Side-chain choices for a minibinder against an SDR family oxidoreductase

A tyrosine on a surface helix, beside a glycine-rich strand, marked the binding site on the target, an SDR family NAD(P)-dependent oxidoreductase from Actinomycetes. None of the binders described here was made or assayed, and all structures and outcomes were computed.

The target sequence was: MAHYQPTDGIVVVTGGASGIGLALAQRFAADGARVVLADLDGARAARAAYALGEGHGGIGLDVTDEEAVARAVSRIEDELGPIGMWCSNAGVATPPGLGTDADWELAWGVHVLAHLYAARTVLPRMVERGRGHFLVTASAAGLLTELDVAAYAVSKHGAVALAEWLAIRYGGTGVTFSCLCPQGVRTPLLDGAPADSATLAAAPLLEPSQVADCVVEAIDEGRFLILPHPEVAQYSLNRVTDPDRWLGGMRKLYQRLHP

The starting minibinder, 93 residues long, was: RRIDFEYFRDKENRKKNPKEIAKIIKRLLESGDLDNDELSEIFKILIEDDDLYAAVVDEYFDEDFDDEEIDDKFQELFEIVQEAYKGFYFIPR

Co-folded model of the target and the binder:
């Protein structure tokens, strides 16, 4: 069955200039992959690619611009070779609370539509070849409702649902899928979280490199759901099996954190 | 143009004449004639050389920027080049 094959095609990482994306790119490059880092900040992506060593690329890419994504995929495949792994990892923070319409549009675009746009152009190519791996970076917030930011919680649930749908729908094609659902990780994205977001710090913060190691292990083992904080699995089970008790417990937690 | 690239590659030339080199780089970037390998090499040199990086940004925008502004302006330059060359992708050699 498929396993971690970092040298079998180009590895593209969106949101690759910082945080988990950068750690993924660093790990894949260390394992011999040729990596293209894509980021809205193209200059930072270029710097990060240079730091990885020879043969890596950096591009400016707005993942919410479907035409730009399609052009990037075509360009990479025409000039460098087949994409063997697409890591759909870009993320954004929005202000706490219910959020404005603009907050929701941004969160939905980056956390859901970006994965869809990549899938529309990348997956037909991988299916034709009969191989490839598509990673969606979601969040524990997509399995357990994040308490401070509605748009983030809802859009990350959408990310998980889309990843699952793709994994089911493309079963048997030779293309494999994974969905990364981290809790607190030391990243610039976390720096944008509310100062009193103890929910994000409910477990010890992981380093991005630790998350990257979990991803490689999970892909090699053929696991779809990647939980760097393994306790998230039990919390998800509690939510599903006794939702009223779970809601009550989460409500008490929120009230304790916001006296 | 080949002579200009050999001149850029020499770290001693970059140290002695960063403003002169910045003017040459500006003209090359504005020419619209560079291929992706040439563009990638220019940006690789800029990433390697903090003084030239700053000098090119100042020259391109015809303004002296402080250390806090330089990275934002470099990102802006990158975007301008990416649009002008219809999707420049940094892939050095």
């Amino acid at each position: 069955m498929a396993h971690y094959q970092p040298t079998d095609g180009i590895v593209v990482v969106t949101g690759g200039a910082s945080g988990i994306g950068l750690a993924l790119a660093q790990r894949f490059a260390a394992d011999g992959a040729r990596v293209v880092l894509a980021d809205l900040d193209g200059a930072r992506a270029a710097r990060a690619a240079y730091a990885l060593g020879e043969g890596h690329g950096g591009i400016g890419l707005d993942v919410t611009d479907e035409e730009a994504v399609a052009r990037a995929v075509s360009r990479i495949e025409d000039e460098l070779g087949p994409i063997g792994m697409w890591c759909s990892n870009a993320g954004v923070a929005t202000p706490p609370g219910l959020g404005t319409d603009a907050d929701w549009e941004l969160a939905w675009g980056v956390h859901v539509l970006a994965h869809l746009y990549a899938a529309r152009t990348v997956l037909p190519r991988m299916v034709e070849r009969g191989r490839g791996h598509f990673l969606v970076t979601a969040s524990a917030a997509g399995l357990l409702t994040e308490l401070d930011v509605a748009a983030y919680a809802v859009s990350k649930h959408g990310a998980v649902a889309l990843a699952e749908w793709l994994a089911i729908r493309y079963g048997g094609t030779g293309v494999t899928f994974s969905c990364l659902c981290p809790q607190g990780v030391r990243t610039p994205l976390l720096d944008g979280a509310p100062a009193d977001s103890a929910t994000l710090a409910a477990a010890p913060l992981l380093e991005p490199s630790q998350v990257a190691d979990c991803v490689v292990e999970a892909i090699d083992e053929g696991r779809f759901l990647i939980l760097p904080h393994p306790e998230v699995a039990q919390y998800s089970l509690n939510r599903v099996t006794d939702p009223d008790r779970w809601l009550g417990g989460m409500r008490k937690l929120y009230q304790r954190l916001h006296p | 143009r080949r002579i200009d690239f050999e001149y850029f590659r020499d770290k001693e030339n970059r140290k002695k004449n960063p403003k002169e080199i910045a003017k040459i780089i500006k003209r090359l970037l504005e020419s619209g004639d560079l291929d992706n390998d040439e563009l990638s090499e220019i940006f690789k040199i800029l990433i390697e050389d903090d003084d030239l990086y700053a000098a090119v940004v100042d020259e391109y925008f015809d303004e002296d920027f402080d250390d806090e502004e330089i990275d934002d302006k470099f990102q802006e330059l990158f975007e301008i080049v990416q649009e002008a060359y219809k999707g420049f992708y940094f892939i050095p050699r």

Each variant was built from the best design so far, the incumbent, and compared with it.

Following mutation of binder phenylalanine 78 to leucine and phenylalanine 88 to tryptophan, the complex was predicted to be far less stable. Phe78 had lain against target Gly42, Ala43 and Ala46, whereas Phe88, in a loop, had only grazed target Arg75. The variant could not be placed reliably on the target. A flat ring may cover such small residues better than leucine does, although either mutation could have been responsible.

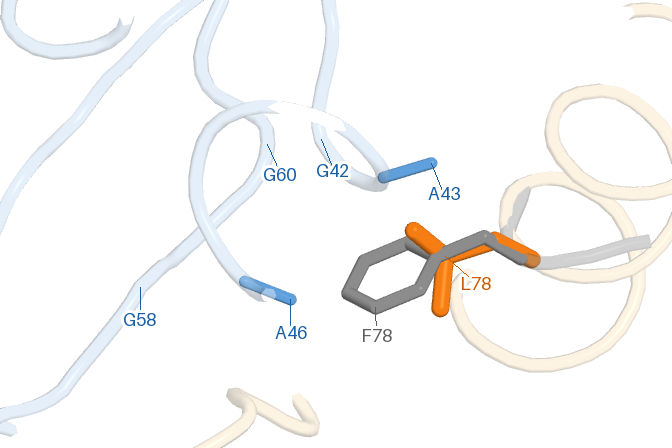
Phenylalanine 78 to leucine, with the old side chain in gray, the new one in orange, and target residues including Gly42, Ala43 and Ala46 in blue. The close-ups each come from a single predicted structure, whose polar contacts are dashed; the text goes by what most predictions agree on, which may be fewer bonds.

In the variant combining glutamine 75 to alanine with phenylalanine 88 to arginine, predicted recognition of the target was far poorer than in the incumbent. Binder Gln75 had touched target Asp41 and Ala43 and hydrogen-bonded to the latter's backbone. Alanine's side chain cannot make that bond, and the new arginine may have repelled target Arg75. No dependable complex emerged, and the two effects could not be separated.

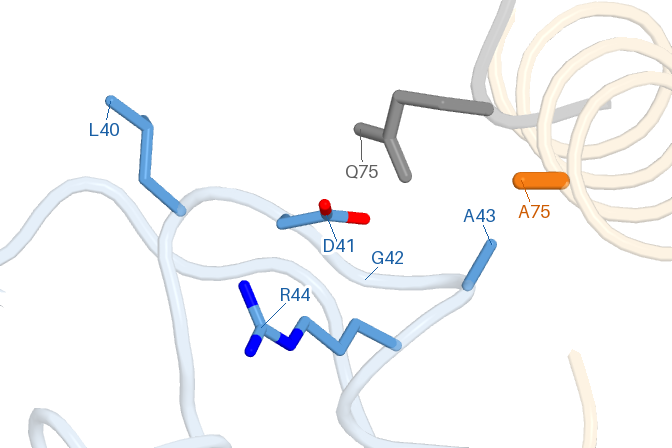
Glutamine 75 to alanine, with target Leu40 through Arg44.

With phenylalanine 90 to glycine, modelled engagement with the target faded sharply. Phe90, in the binder's strand, had paired its backbone with target Gly58 and rested its ring on target Ala46. Glycine removes the ring and makes a strand more flexible, either of which could explain why no convincing bound arrangement was found.

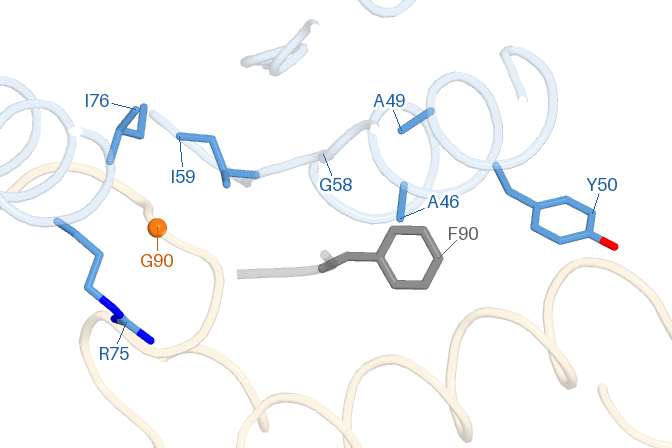
Phenylalanine 90 to glycine, overlaid on the incumbent's pose, with target Ala46, Ala49, Tyr50 and Gly58.

Following mutation of phenylalanine 90 to glutamine, the computed complex was much less stable. The binder's placement was again uncertain, even though glutamine suits a strand better than glycine. This suggested that the nonpolar contact with target Ala46 mattered, and that a polar amide was a poor substitute.

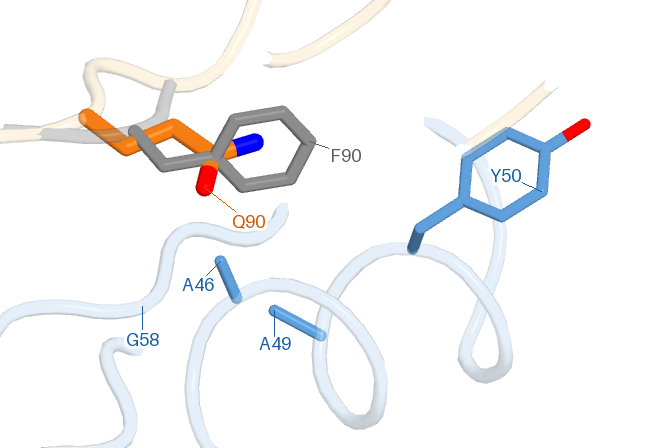
Phenylalanine 90 to glutamine, with target Ala46, Ala49, Tyr50 and Gly58.

In the proline 92 to asparagine variant, predicted recognition improved over the incumbent. Pro92, in the same strand, had only brushed target His56. Asn92 made backbone-to-backbone hydrogen bonds with target Gly55 and His56, bonded through its side chain to the backbone of Tyr50 and Gly53, and contacted Tyr50 and Glu54. Proline lacks a backbone NH, so replacing it probably let the strand pairing extend. Elsewhere, binder Asn36 and Tyr53 lost hydrogen bonds, Lys86 gained one to target Arg75, and binder Tyr89 switched its bond from target Ala72 to Glu79. This variant became the incumbent.

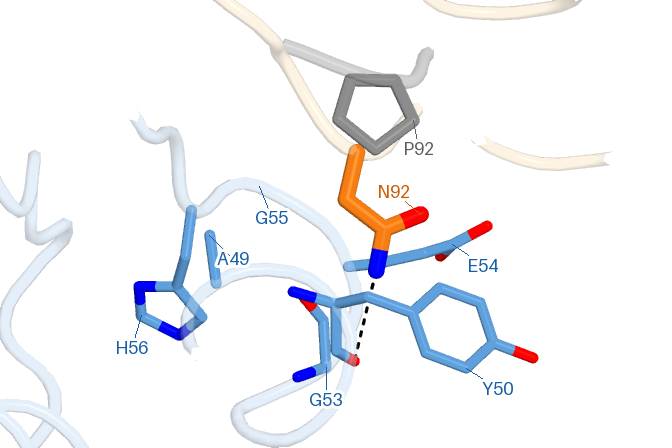
Proline 92 to asparagine, with target Tyr50 and Gly53 through His56.

With lysine 44 to arginine and phenylalanine 78 to isoleucine, engagement was expected to weaken greatly. Arg44 lay against target Tyr50 just as the lysine had. Ile78 kept contact with target Gly42 and Ala43 but no longer reached Ala46, and binder Gln75 and Gln82, on the same helix, also lost packing. This again hinted that the helix sat best on a broad ring, although the arginine could not be excluded as a cause.

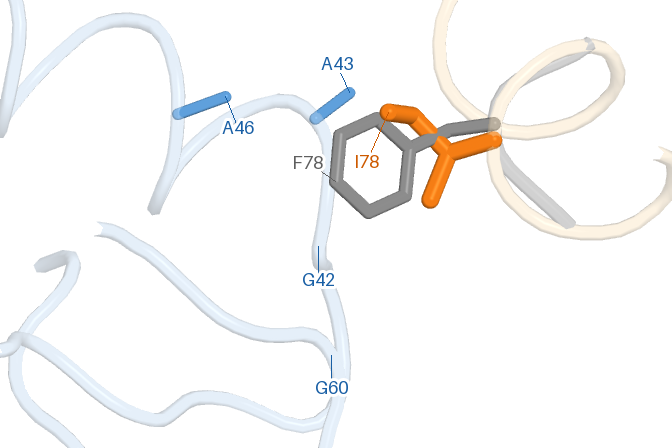
Phenylalanine 78 to isoleucine, with target Gly42, Ala43, Ala46 and Gly60.

Following mutation of phenylalanine 90 to valine, the complex was predicted to be far less stable. In the incumbent, Phe90 now spanned target Ala46, Ala49, Tyr50 and Gly58. Valine preserved the backbone bond to Gly58 but packed only against Ala46. A hydrophobic, strand-favoring residue was apparently insufficient without the ring's reach.

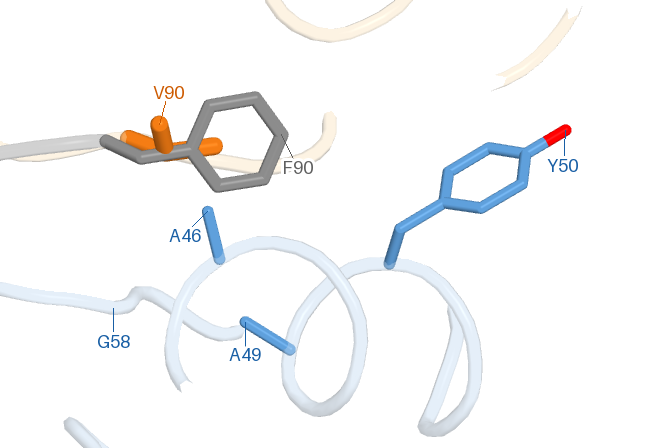
Phenylalanine 90 to valine, with target Ala46, Ala49, Tyr50 and Gly58.

In the variant combining tyrosine 53 to arginine with tyrosine 89 to leucine, modelled recognition was better than in the incumbent. Leu89, just before the binder's strand, gave up the tyrosine's hydrogen bond to target Glu79. It retained contact with target Ile59, Arg75, Glu79 and Leu80 and added Val36 and Ile76, suggesting a better fit to this largely aliphatic patch. Helical Tyr53 had lacked a steady partner, while Arg53 came near the like-charged target Arg47, which also gained a salt bridge to binder Asp71. Neither mutation was tested alone, and both passed into the new incumbent.

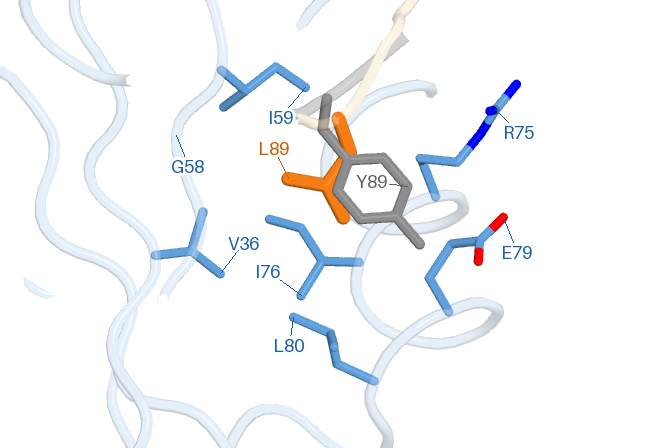
Tyrosine 89 to leucine, with target Val36, Ile59, Arg75, Ile76, Glu79 and Leu80.

With aspartate 33 to glutamate, predicted engagement remained about steady. Neither residue at this binder loop position made lasting contact with the target, and the charge was unchanged. The incumbent was kept.

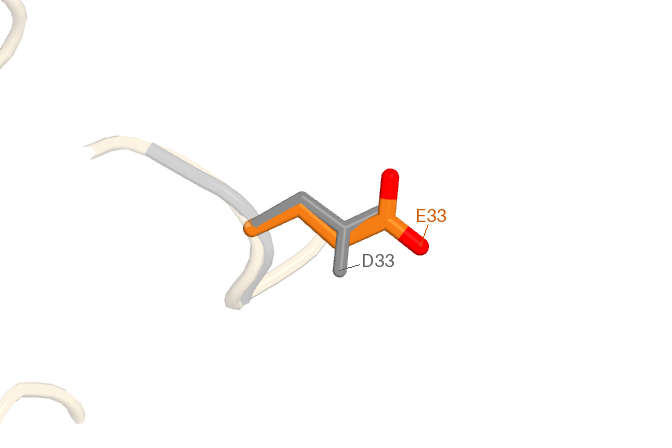
Aspartate 33 to glutamate, with no target residue near enough to be drawn.

Following mutation of glutamate 68 to aspartate, the computed complex was about equally stable. This helical position in the binder had no consistent target partner before or after shortening, and Glu68 stayed.

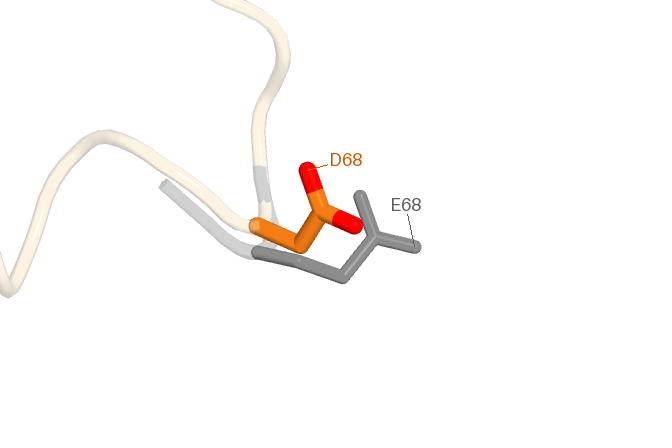
Glutamate 68 to aspartate, with no target residue in range.

In the alanine 54 to serine variant, predicted recognition roughly equalled that of the incumbent. The mutation added a hydroxyl to a binder helix, but serine, like alanine, formed no persistent contact with the target. It was not retained.

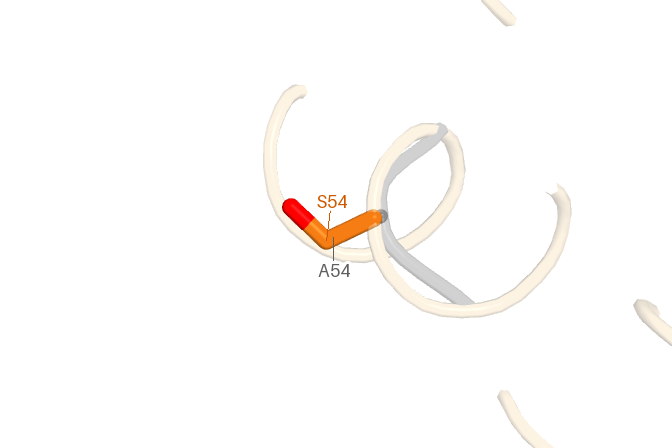
Alanine 54 to serine, with no target residue close enough to show.

With aspartate 37 to glutamate, engagement was expected to hold roughly level. Helical Asp37 had sat near the like-charged target Glu79, whereas Glu37 had no regular contact. Any repulsion relieved was presumably minor, and the incumbent stood.

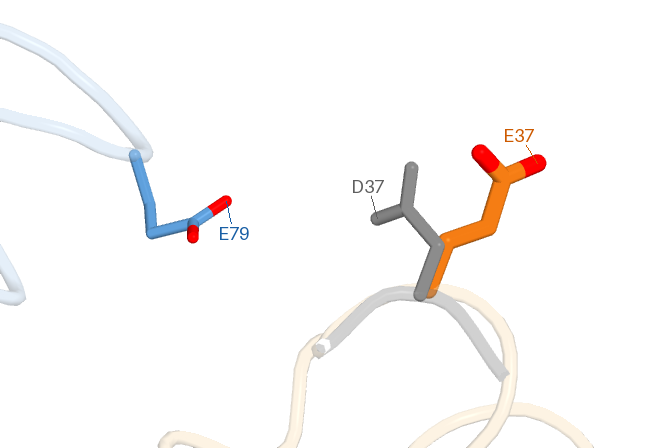
Aspartate 37 to glutamate, with target Glu79.

Following mutation of lysine 86 to methionine and glycine 87 to leucine, the modelled complex was much less stable. Both loop residues had only skimmed the target near Arg75, so their contacts did not explain why the variant lacked a reliable placement. Glycine may have permitted a turn into the strand, although the loss of lysine could also have contributed.

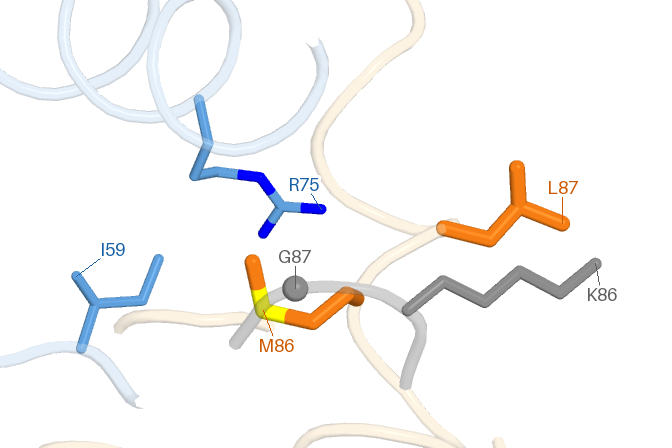
Lysine 86 to methionine and glycine 87 to leucine, overlaid on the incumbent's pose, with target Ile59 and Arg75.

In the variant combining isoleucine 47 to glycine with phenylalanine 90 to leucine, predicted recognition was far poorer. Binder Ile47 had reached from its helix to target Ala46, Arg47 and Tyr50, sharing Ala46 and Tyr50 with Phe90. No credible complex was obtained, perhaps because both mutations took nonpolar bulk from the same patch.

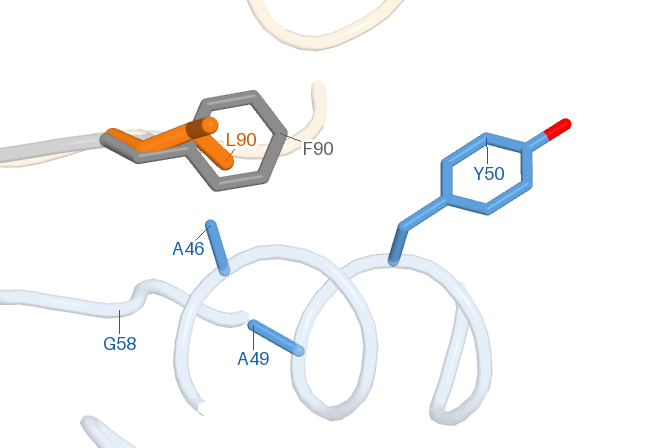
Phenylalanine 90 to leucine, with target Ala46, Ala49, Tyr50 and Gly58.

With isoleucine 47 to proline and phenylalanine 90 to methionine, computed engagement fell steeply. The packing around target Ala46 and Tyr50 gave way to an uncertain arrangement. Proline may have distorted the binder helix, and flexible methionine may have replaced the ring poorly, but neither effect was isolated.

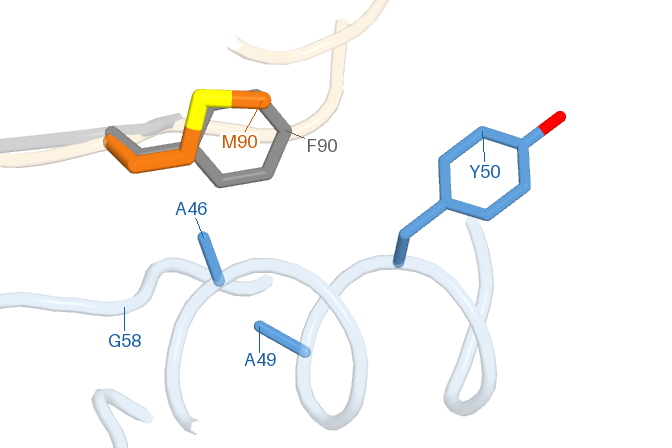
Phenylalanine 90 to methionine, with target Ala46, Ala49, Tyr50 and Gly58.

The best design overall carried tyrosine 53 to arginine, tyrosine 89 to leucine and proline 92 to asparagine. Its interface was modelled with confidence, and it was predicted to bind far better than the starting design.

Its sequence was: RRIDFEYFRDKENRKKNPKEIAKIIKRLLESGDLDNDELSEIFKILIEDDDLRAAVVDEYFDEDFDDEEIDDKFQELFEIVQEAYKGFLFINR

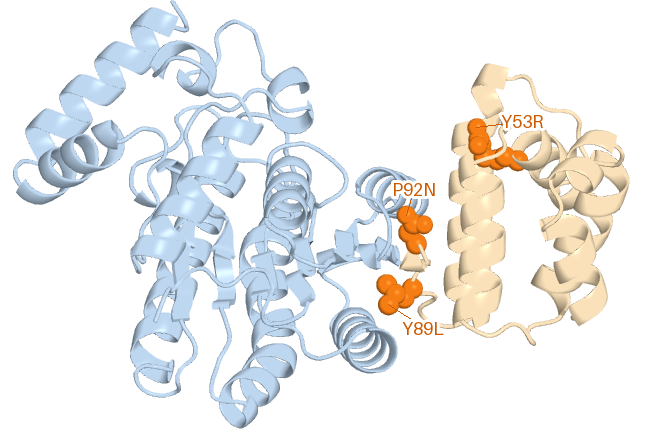
The whole final complex, with the target in pale blue, the binder in pale orange, and binder Arg53, Leu89 and Asn92 as orange spheres.

The predictions favored a binder strand paired with target Gly55, His56 and Gly58. Along that segment they favored phenylalanine at 90 to cover target Ala46, Ala49 and Tyr50, and asparagine at 92 to bond with exposed backbone. Leucine at 89, introduced together with Arg53, suited the aliphatic patch around target Ile59 and Ile76. From the binder's helices, nonpolar Ile47 and aromatic Phe74 and Phe78 covered the target helix running from Gly42 to Tyr50, while binder Glu48, Asp71 and Gln82 made polar links to target Tyr50, Arg47 and Gly60, respectively. The predictions disfavored small or polar residues at 90, proline at 92 and, on the evidence of paired mutations only, replacement of Ile47, Gln75, Phe78 or Gly87. Conservative changes outside these contacts offered no predicted gain.